Substitutions in a minibinder against a radical SAM protein

The target was a bacterial radical SAM core domain-containing protein, or possibly one domain of it. Its binding site combined beta strands with neighbouring helices and loops.

Target sequence: MQPDFVHALFKGAKDAGLHTTLDTSGFLGYKASDELLENVDLVLLDIKSFNPVTYQKVTGVNLNPTLEFADRLDSMGKDVWIRFVLVPGLTDAESNIDGLASFVSTLGNVAKVEILPFHKMGESKYKELDMEYLLVDTPEPTTEEVERARSIFARYGVKAI

Starting minibinder, 86 residues: RRRTTVIVTEVGPQVYDFDPPPLSDGEFEELPLPGQDLLRIAVEIGDLPLEVFVPGPVDPEIRAEFRRDVALVRRIARAAWEEANR

In silico complex, binder last:
């Protein structure tokens, strides 16, 4: 992250009367100052998994910074949309989704939770760069699988779409 | 008068690539903005240099207002970049 550039960009945008949105995994959220975040109207927070072992496997980094950033945004009253990509065989374990739903239910600043079905959007880019795409054999989730995940959030009173 | 949102996407660390897609039109319309036509300007930051991605409106009148907002954001981003790298 380049926090000085992002801060100046958001400040300039706010000074011009524009809405500002930060779309992030929150892993480097500690590099975003309170002053930077004062110029952010909405955060889109991508949480790839709530299971810390799975999170490390799919990102190569620890989950805790992302959860700490979510808690910090809550303490600041910053509006947040949570985005969770449902990936069969990786993020779809019921205990993972249940844990995420429980965690999100403790936050007072979450206006929306999106359960996004996995699509192979990056595969062609990997082929053009002669890189291995690790999800080549991973299916997309069914509508029923996505709806089951939404129902888990609903049990905690969390609207997930 | 139109409201524009500037979206900065931070490309995070990943071993498995399954990032969320960009906001859909329906999701964009849910942003907490005044009830006017919404325009979006997306800025992705991961590998420099900075790029500004915007969907173009079809209506010529809306397109002119949109072009002004894009030009404004490009000026702001250029100035912010130069300031941050001095």
């Amino acid at each position: 992250m380049q926090p000085d550039f992002v801060h100046a960009l958001f400040k300039g945008a706010k000074d011009a009367g524009l809405h500002t949105t930060l779309d992030t995994s929150g892993f480097l959220g500690y590099k975003a100052s309170d002053e930077l975040l004062e110029n952010v109207d909405l955060v889109l927070l991508d949480i790839k998994s709530f299971n810390p072992v799975t999170y490390q496997k799919v990102t190569g980094v620890n989950l805790n910074p992302t959860l700490e950033f979510a808690d910090r945004l809550d303490s600041m009253g910053k509006d947040v949309w949570i985005r969770f990509v449902l990936v069969p065989g990786l993020t779809d374990a019921e205990s993972n989704i249940d844990g995420l739903a429980s965690f999100v239910s403790t936050l007072g600043n979450v206006a929306k939770v999106e359960i996004l079905p996995f699509h192979k959007m990056g595969e062609s880019k990997y082929k053009e760069l002669d890189m291995e795409y690790l999800l080549v054999d991973t299916p997309e989730p069914t509508t029923e699988e996505v709806e089951r995940a939404r129902s888990i959030f609903a049990r905690y009173g969390v609207k997930a779409i | 008068r139109r409201r524009t949102t500037v979206i900065v996407t931070e490309v995070g660390p990943q071993v498995y690539d399954f990032d969320p897609p960009p906001l859909s039109d329906g999701e964009f319309e849910e942003l907490p903005l005044p009830g006017q036509d919404l325009l979006r300007i997306a800025v992705e930051i991961g590998d420099l240099p900075l790029e500004v991605f915007v969907p173009g409106p079809v209506d010529p009148e809306i397109r002119a207002e949109f072009r002004r907002d894009v030009a404004l954001v490009r000026r702001i981003a250029r100035a912010a970049w130069e300031e941050a790298n001095r």

The binder's first strand paired with target H19, T21 and D23, and the following loop set binder F18 among target V58, V85, V87 and F118. A binder helix lay against target F5, A8 and L9. All structures and effects came from computational prediction, and none was confirmed by experiment. Each step made two substitutions in the current lead, the best binder up to that point.

1. V to P at position 15 was paired with P to E at position 32. V15 touched target T59 and shared a backbone hydrogen bond with V58, while P32 grazed target H19. The pair was predicted to be harmless but was not kept. Proline, which has no amide hydrogen, lost that bond but still touched both residues, perhaps enough to hold the loop.

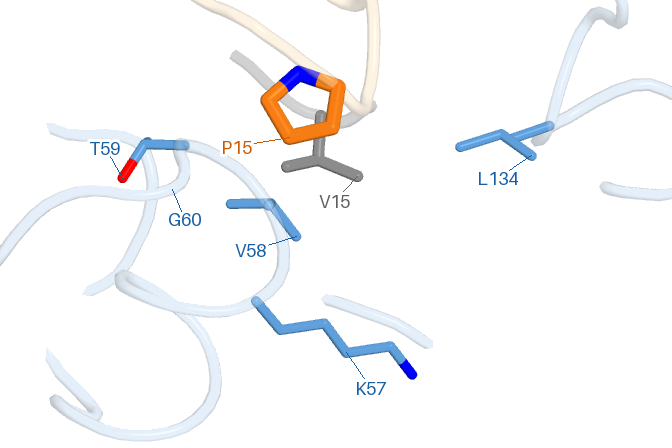
V to P at position 15 near target V58 and T59, with the old side chain gray, the new one orange and target residues blue. Dashes in these pictures mark polar contacts in a single prediction; the text counts only contacts that most of the models share.

2. L to G at position 48 and A to G at position 84 removed side chains that met target Q2 and target D4 and F5, respectively. The variant scored level with the current lead, which stayed. Neither glycine held a contact, suggesting that these interactions were dispensable.

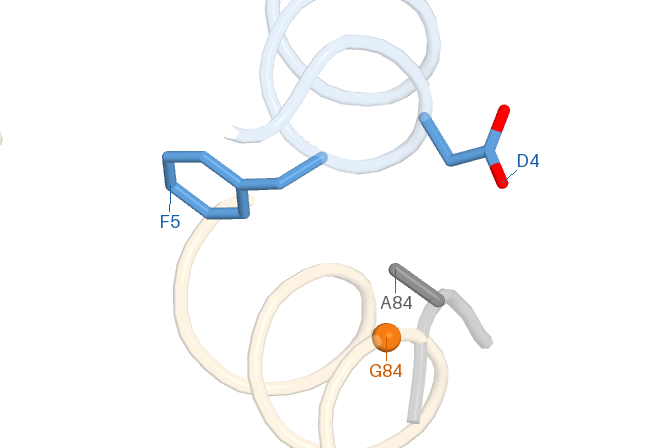
A to G at position 84, beside target D4 and F5.

3. E to D at position 27 shortened an acid near target E114, and I to V at position 76 trimmed a residue touching target L9 and G12. Predicted affinity hardly moved, and neither was kept. D27 formed a salt bridge with target K112 but remained near E114's like charge, while V76 lost target L9. Gain and loss may have cancelled.

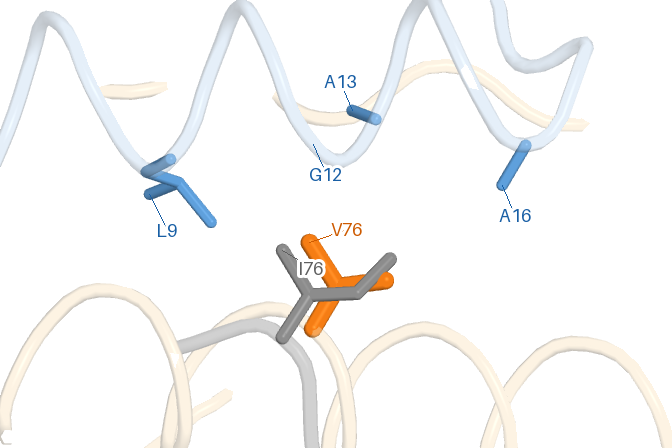
I to V at position 76, facing target L9 and G12.

4. D to P at position 17 came with V to T at position 43. D17 touched target Y126 and hydrogen-bonded through its backbone to Y133; V43 met target L9. Together they were predicted to improve binding, and the variant became the current lead. The binder shifted, and neither new residue had a steady contact. Proline may have stiffened the binding loop, but its effect was not isolated.

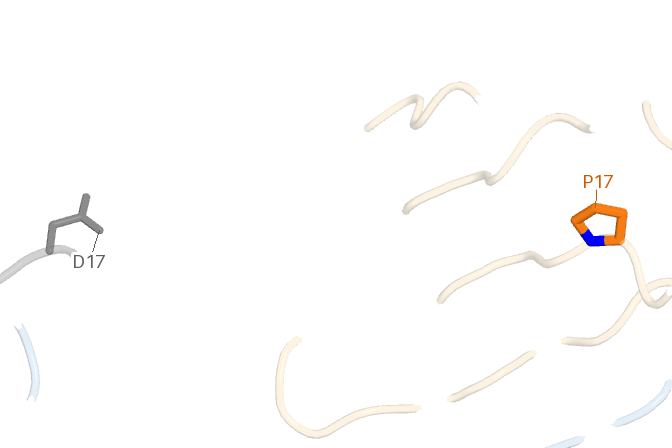
D to P at position 17, with the old binder overlaid on the new pose.

5. This step made T to P at position 5, which rested on target H19, and G to F at position 12, which had no steady partner. It scored below the current lead and was dropped. In a shifted pose, P5 still met target H19 and F12 reached target F27 and L28. Proline may have strained the strand, or the loop may have needed glycine's flexibility.

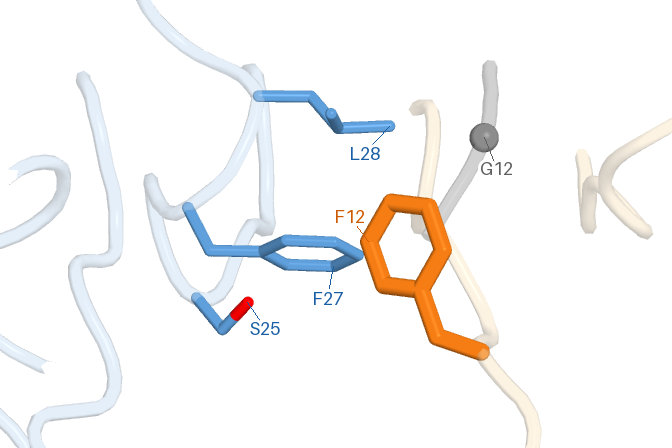
G to F at position 12 near target F27 and L28, with the old binder overlaid on the new pose.

6. P to K at position 13 accompanied V to I at position 73. P13 lay against target F5 and L9, and V73 brushed target L18. Predicted affinity was lower, so both were discarded. The binder moved, with K13 meeting target V61 and I73 meeting target L18. A flexible, charged lysine plausibly suited these nonpolar surroundings less than proline did.

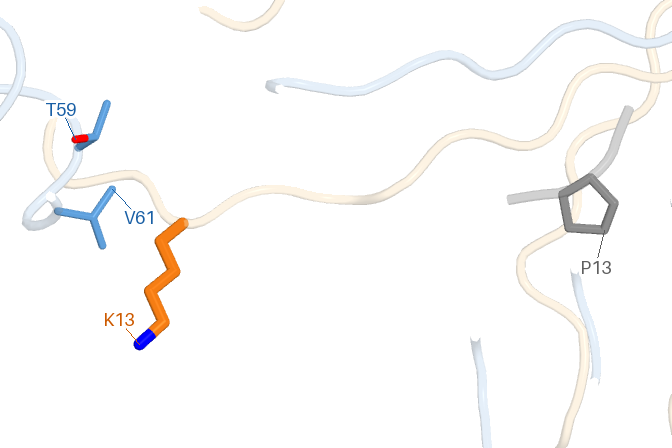
P to K at position 13 near target T59 and V61, with the old binder overlaid on the new pose.

7. I to F at position 7 enlarged a residue touching target T21, while E to K at position 30 reversed a charge with no steady partner. The pair was predicted to impair binding and was not retained. F7 still met target T21 and K30 remained free. The pose shifted, but the contacts offered no clear explanation.

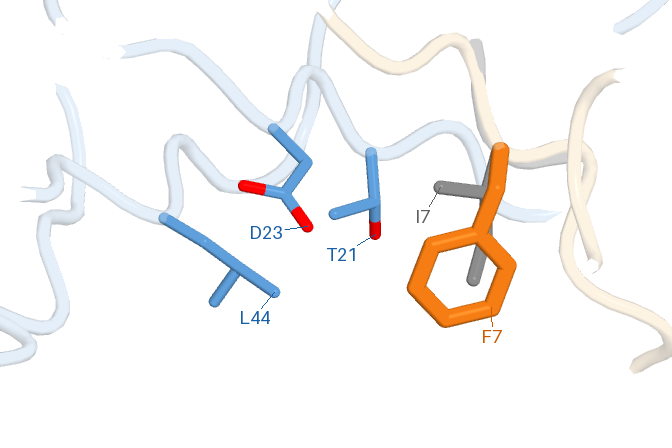
I to F at position 7, near target T21, D23 and L44.

8. L to P at position 38 and A to P at position 42 altered loop residues without steady target contacts. The variant scored above the current lead and replaced it. Neither proline engaged the target, but the pose changed and binder T5 regained a hydrogen bond to the backbone of target H19. A more rigid loop may have helped indirectly.

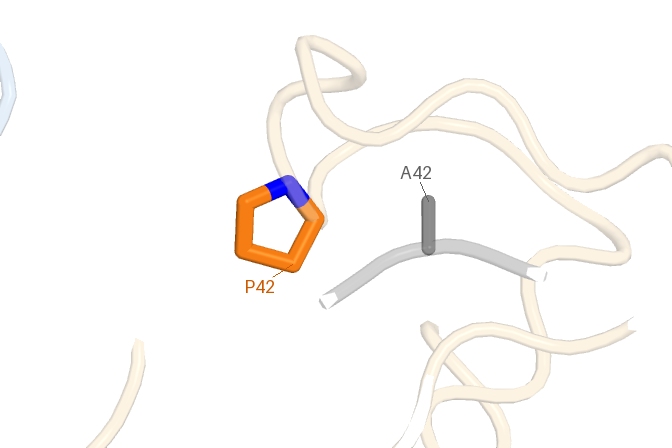
A to P at position 42, with the old binder overlaid on the new pose.

9. D to P at position 37 and I to P at position 45 also changed loop residues lacking steady partners. They were predicted to be harmful and were left behind. Neither proline made contact, and in the shifted pose binder E10 lost its hydrogen bond to target T24. These positions may have needed backbone shapes that proline disfavors.

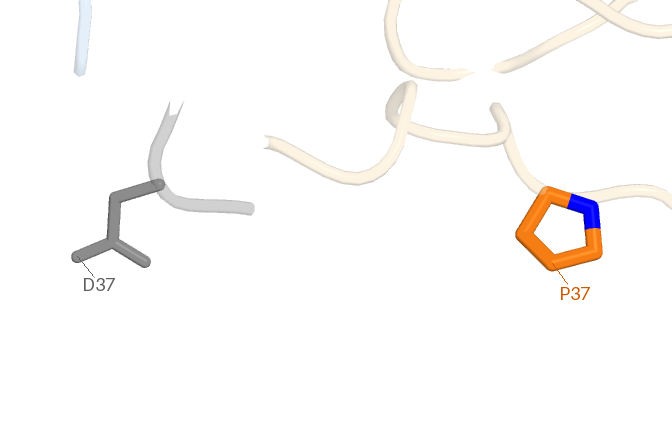
D to P at position 37, with the old binder overlaid on the new pose.

10. T to L at position 4 was combined with L to T at position 50. T4 touched target L18 and paired with the H19 backbone; L50 rested on target L9. Predicted affinity was far lower, and the current lead stood. L4 kept the backbone bond but lost target L18, and T50 scarcely reached target L9. Either loss of nonpolar contact could have contributed.

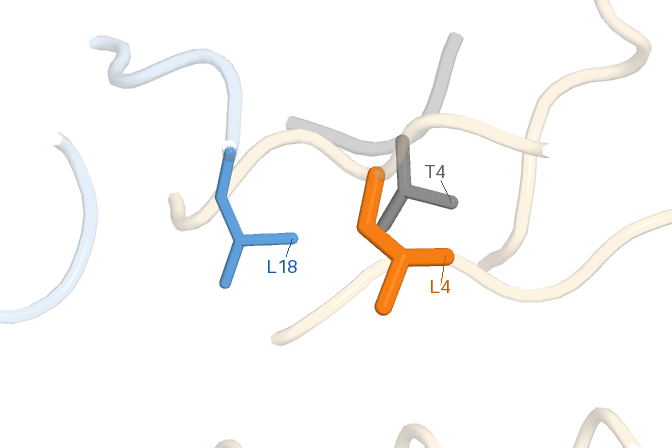
T to L at position 4, beside target L18.

11. T to L at position 4 recurred, now with V to I at position 6. Both old residues touched target L18 and bonded to the target strand's backbone. The variant scored far below the current lead and was rejected. Those contacts persisted, so they did not explain the drop. Leucine at position 4 was the shared suspect in steps 10 and 11, though never tested alone.

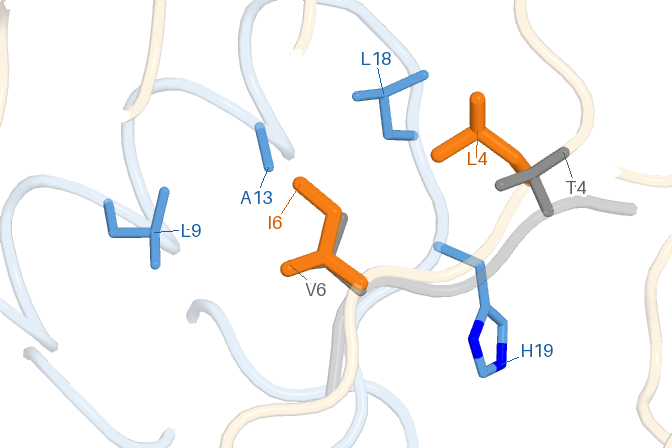
V to I at position 6 and T to L at position 4, near target A13, L18 and H19.

12. V to T at position 6 changed the strand residue lying on target L18, and N to R at position 85 changed a helix residue without steady contact. The pair was predicted to impair binding greatly and was dropped. T6 kept its backbone bonds but lost target L18, while R85 stayed free. Threonine resembles valine in shape, so its hydroxyl was probably unwelcome on this hydrophobic patch.

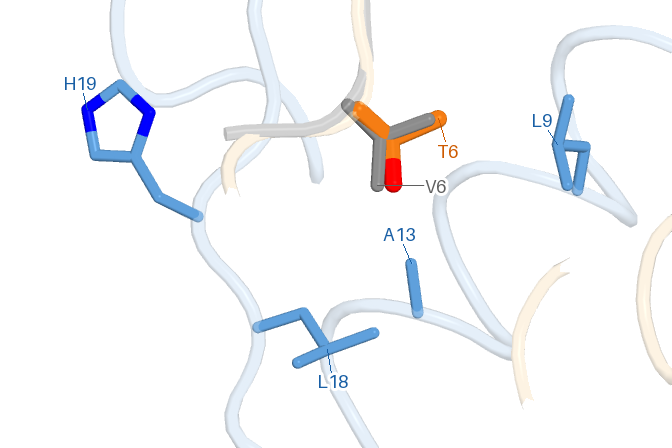
V to T at position 6, near target L9, A13 and L18.

13. F to Y at position 18 came with L to M at position 39. F18 occupied the pocket around target V85, V87 and F118; L39 had no steady partner. Predicted affinity was lower, and neither was kept. Y18 retained the pocket contacts and hydrogen-bonded to the backbone of target K48, while M39 stayed free. That bond may not have repaid the cost of burying a hydroxyl.

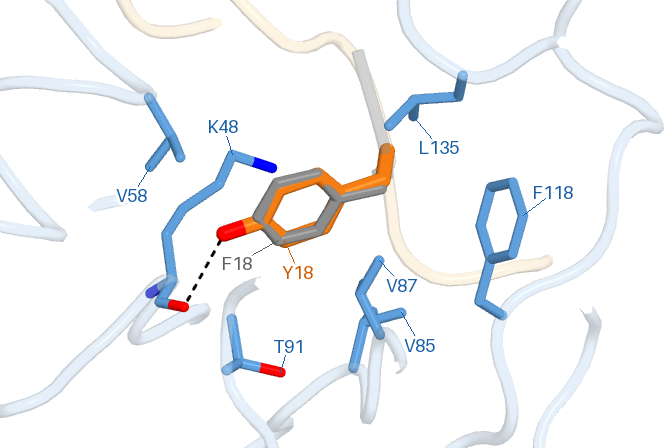
F to Y at position 18, among target K48, V85, V87 and F118.

14. L to D at position 39 and P to V at position 49 replaced residues with no steady hold on the target. The variant scored far above the current lead and took its place. Neither new residue made contact, but binder V6, E10 and P13 gained target A13, L28 and T59, respectively. Valine may have regularized the third strand, or aspartate may have suited an exposed loop.

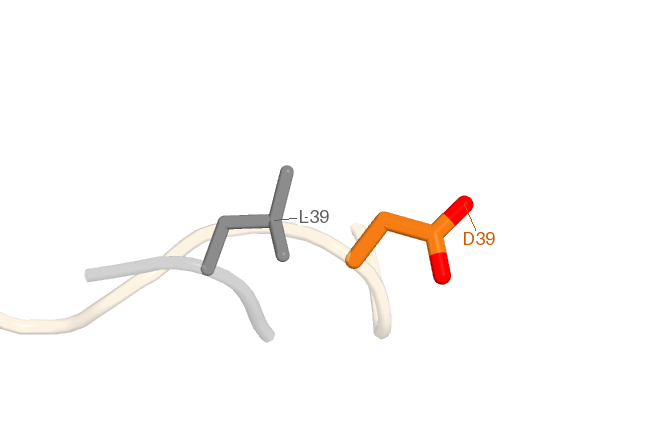
L to D at position 39, with the old binder overlaid on the new pose.

15. I to L at position 7 and I to M at position 76 changed residues touching target T21 and G12, respectively. They were predicted to be harmless, and the current lead remained. Both contacts survived, and M76 also reached target A13. These sites apparently tolerated similar nonpolar side chains.

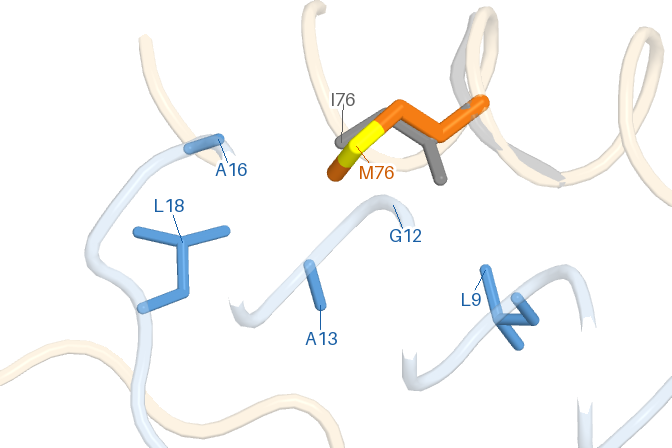
I to M at position 76, facing target G12 and A13.

16. E to M at position 10 accompanied L to I at position 72. E10 hydrogen-bonded to target D23 and T24 and touched L28; L72 skimmed target A16 and L18. Predicted affinity was essentially unchanged, and neither was adopted. M10 kept the backbone bond to target D23 and nestled against M1, L22, T24 and L28, perhaps offsetting the lost side-chain bond. I72 remained peripheral.

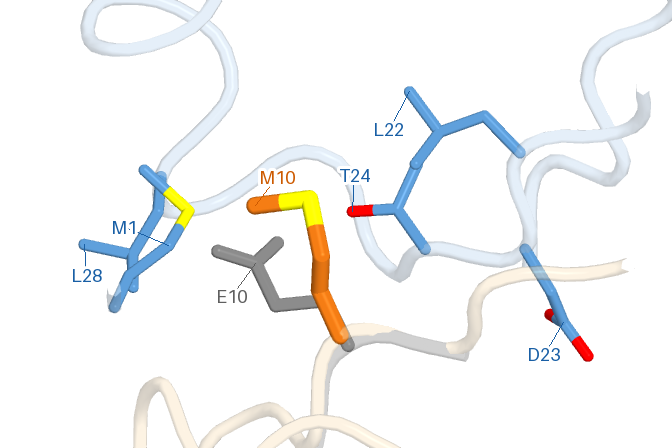
E to M at position 10, among target M1, L22, T24 and L28.

The best design emerged from step 14 and scored far above the start. It carried P17, P38, D39, P42, T43 and V49, of which only P17 steadily touched the target in the final model, at Y126, Y133 and L135.

Final sequence: RRRTTVIVTEVGPQVYPFDPPPLSDGEFEELPLPGQDPDRIPTEIGDLVLEVFVPGPVDPEIRAEFRRDVALVRRIARAAWEEANR

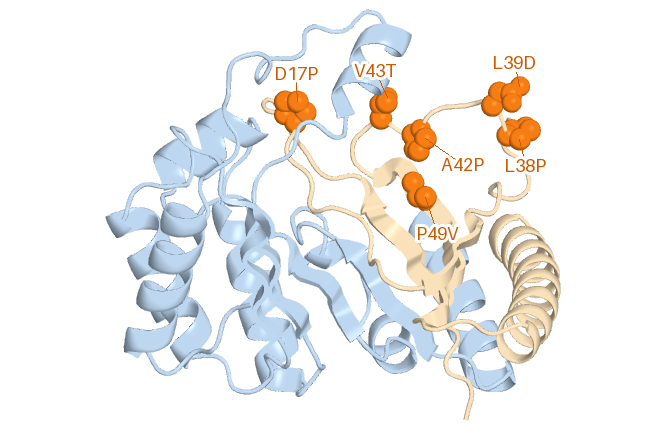
The whole final complex, with the target pale blue, the binder pale orange and side chains that differ from the start as orange spheres.

The predictions favored a binder whose residues 4 to 10 paired with the backbone of target H19, T21 and D23, with threonine at position 4 and compact, nonpolar valines at 6 and 8. In the following loop, binder Y16 lay against target V58 and L134, F18 filled the hydrophobic pocket, D19 formed a salt bridge with target K48, and P20 and P21 met target R83 and L116. Of these five binder residues, only F18 was varied. Nonpolar binder L50, A80 and W81 covered target F5 and L9.

The predicted gains came with prolines at binder positions 17, 38 and 42, polar residues at 39 and 43, and valine at 49, probably by shaping the binder itself. Because substitutions came in pairs, individual blame remained uncertain. Even so, the predictions favored avoiding leucine at 4, added hydroxyls at 6, 18 and 50, phenylalanine at 7, lysine at 13, and proline at 5, 37 and 45.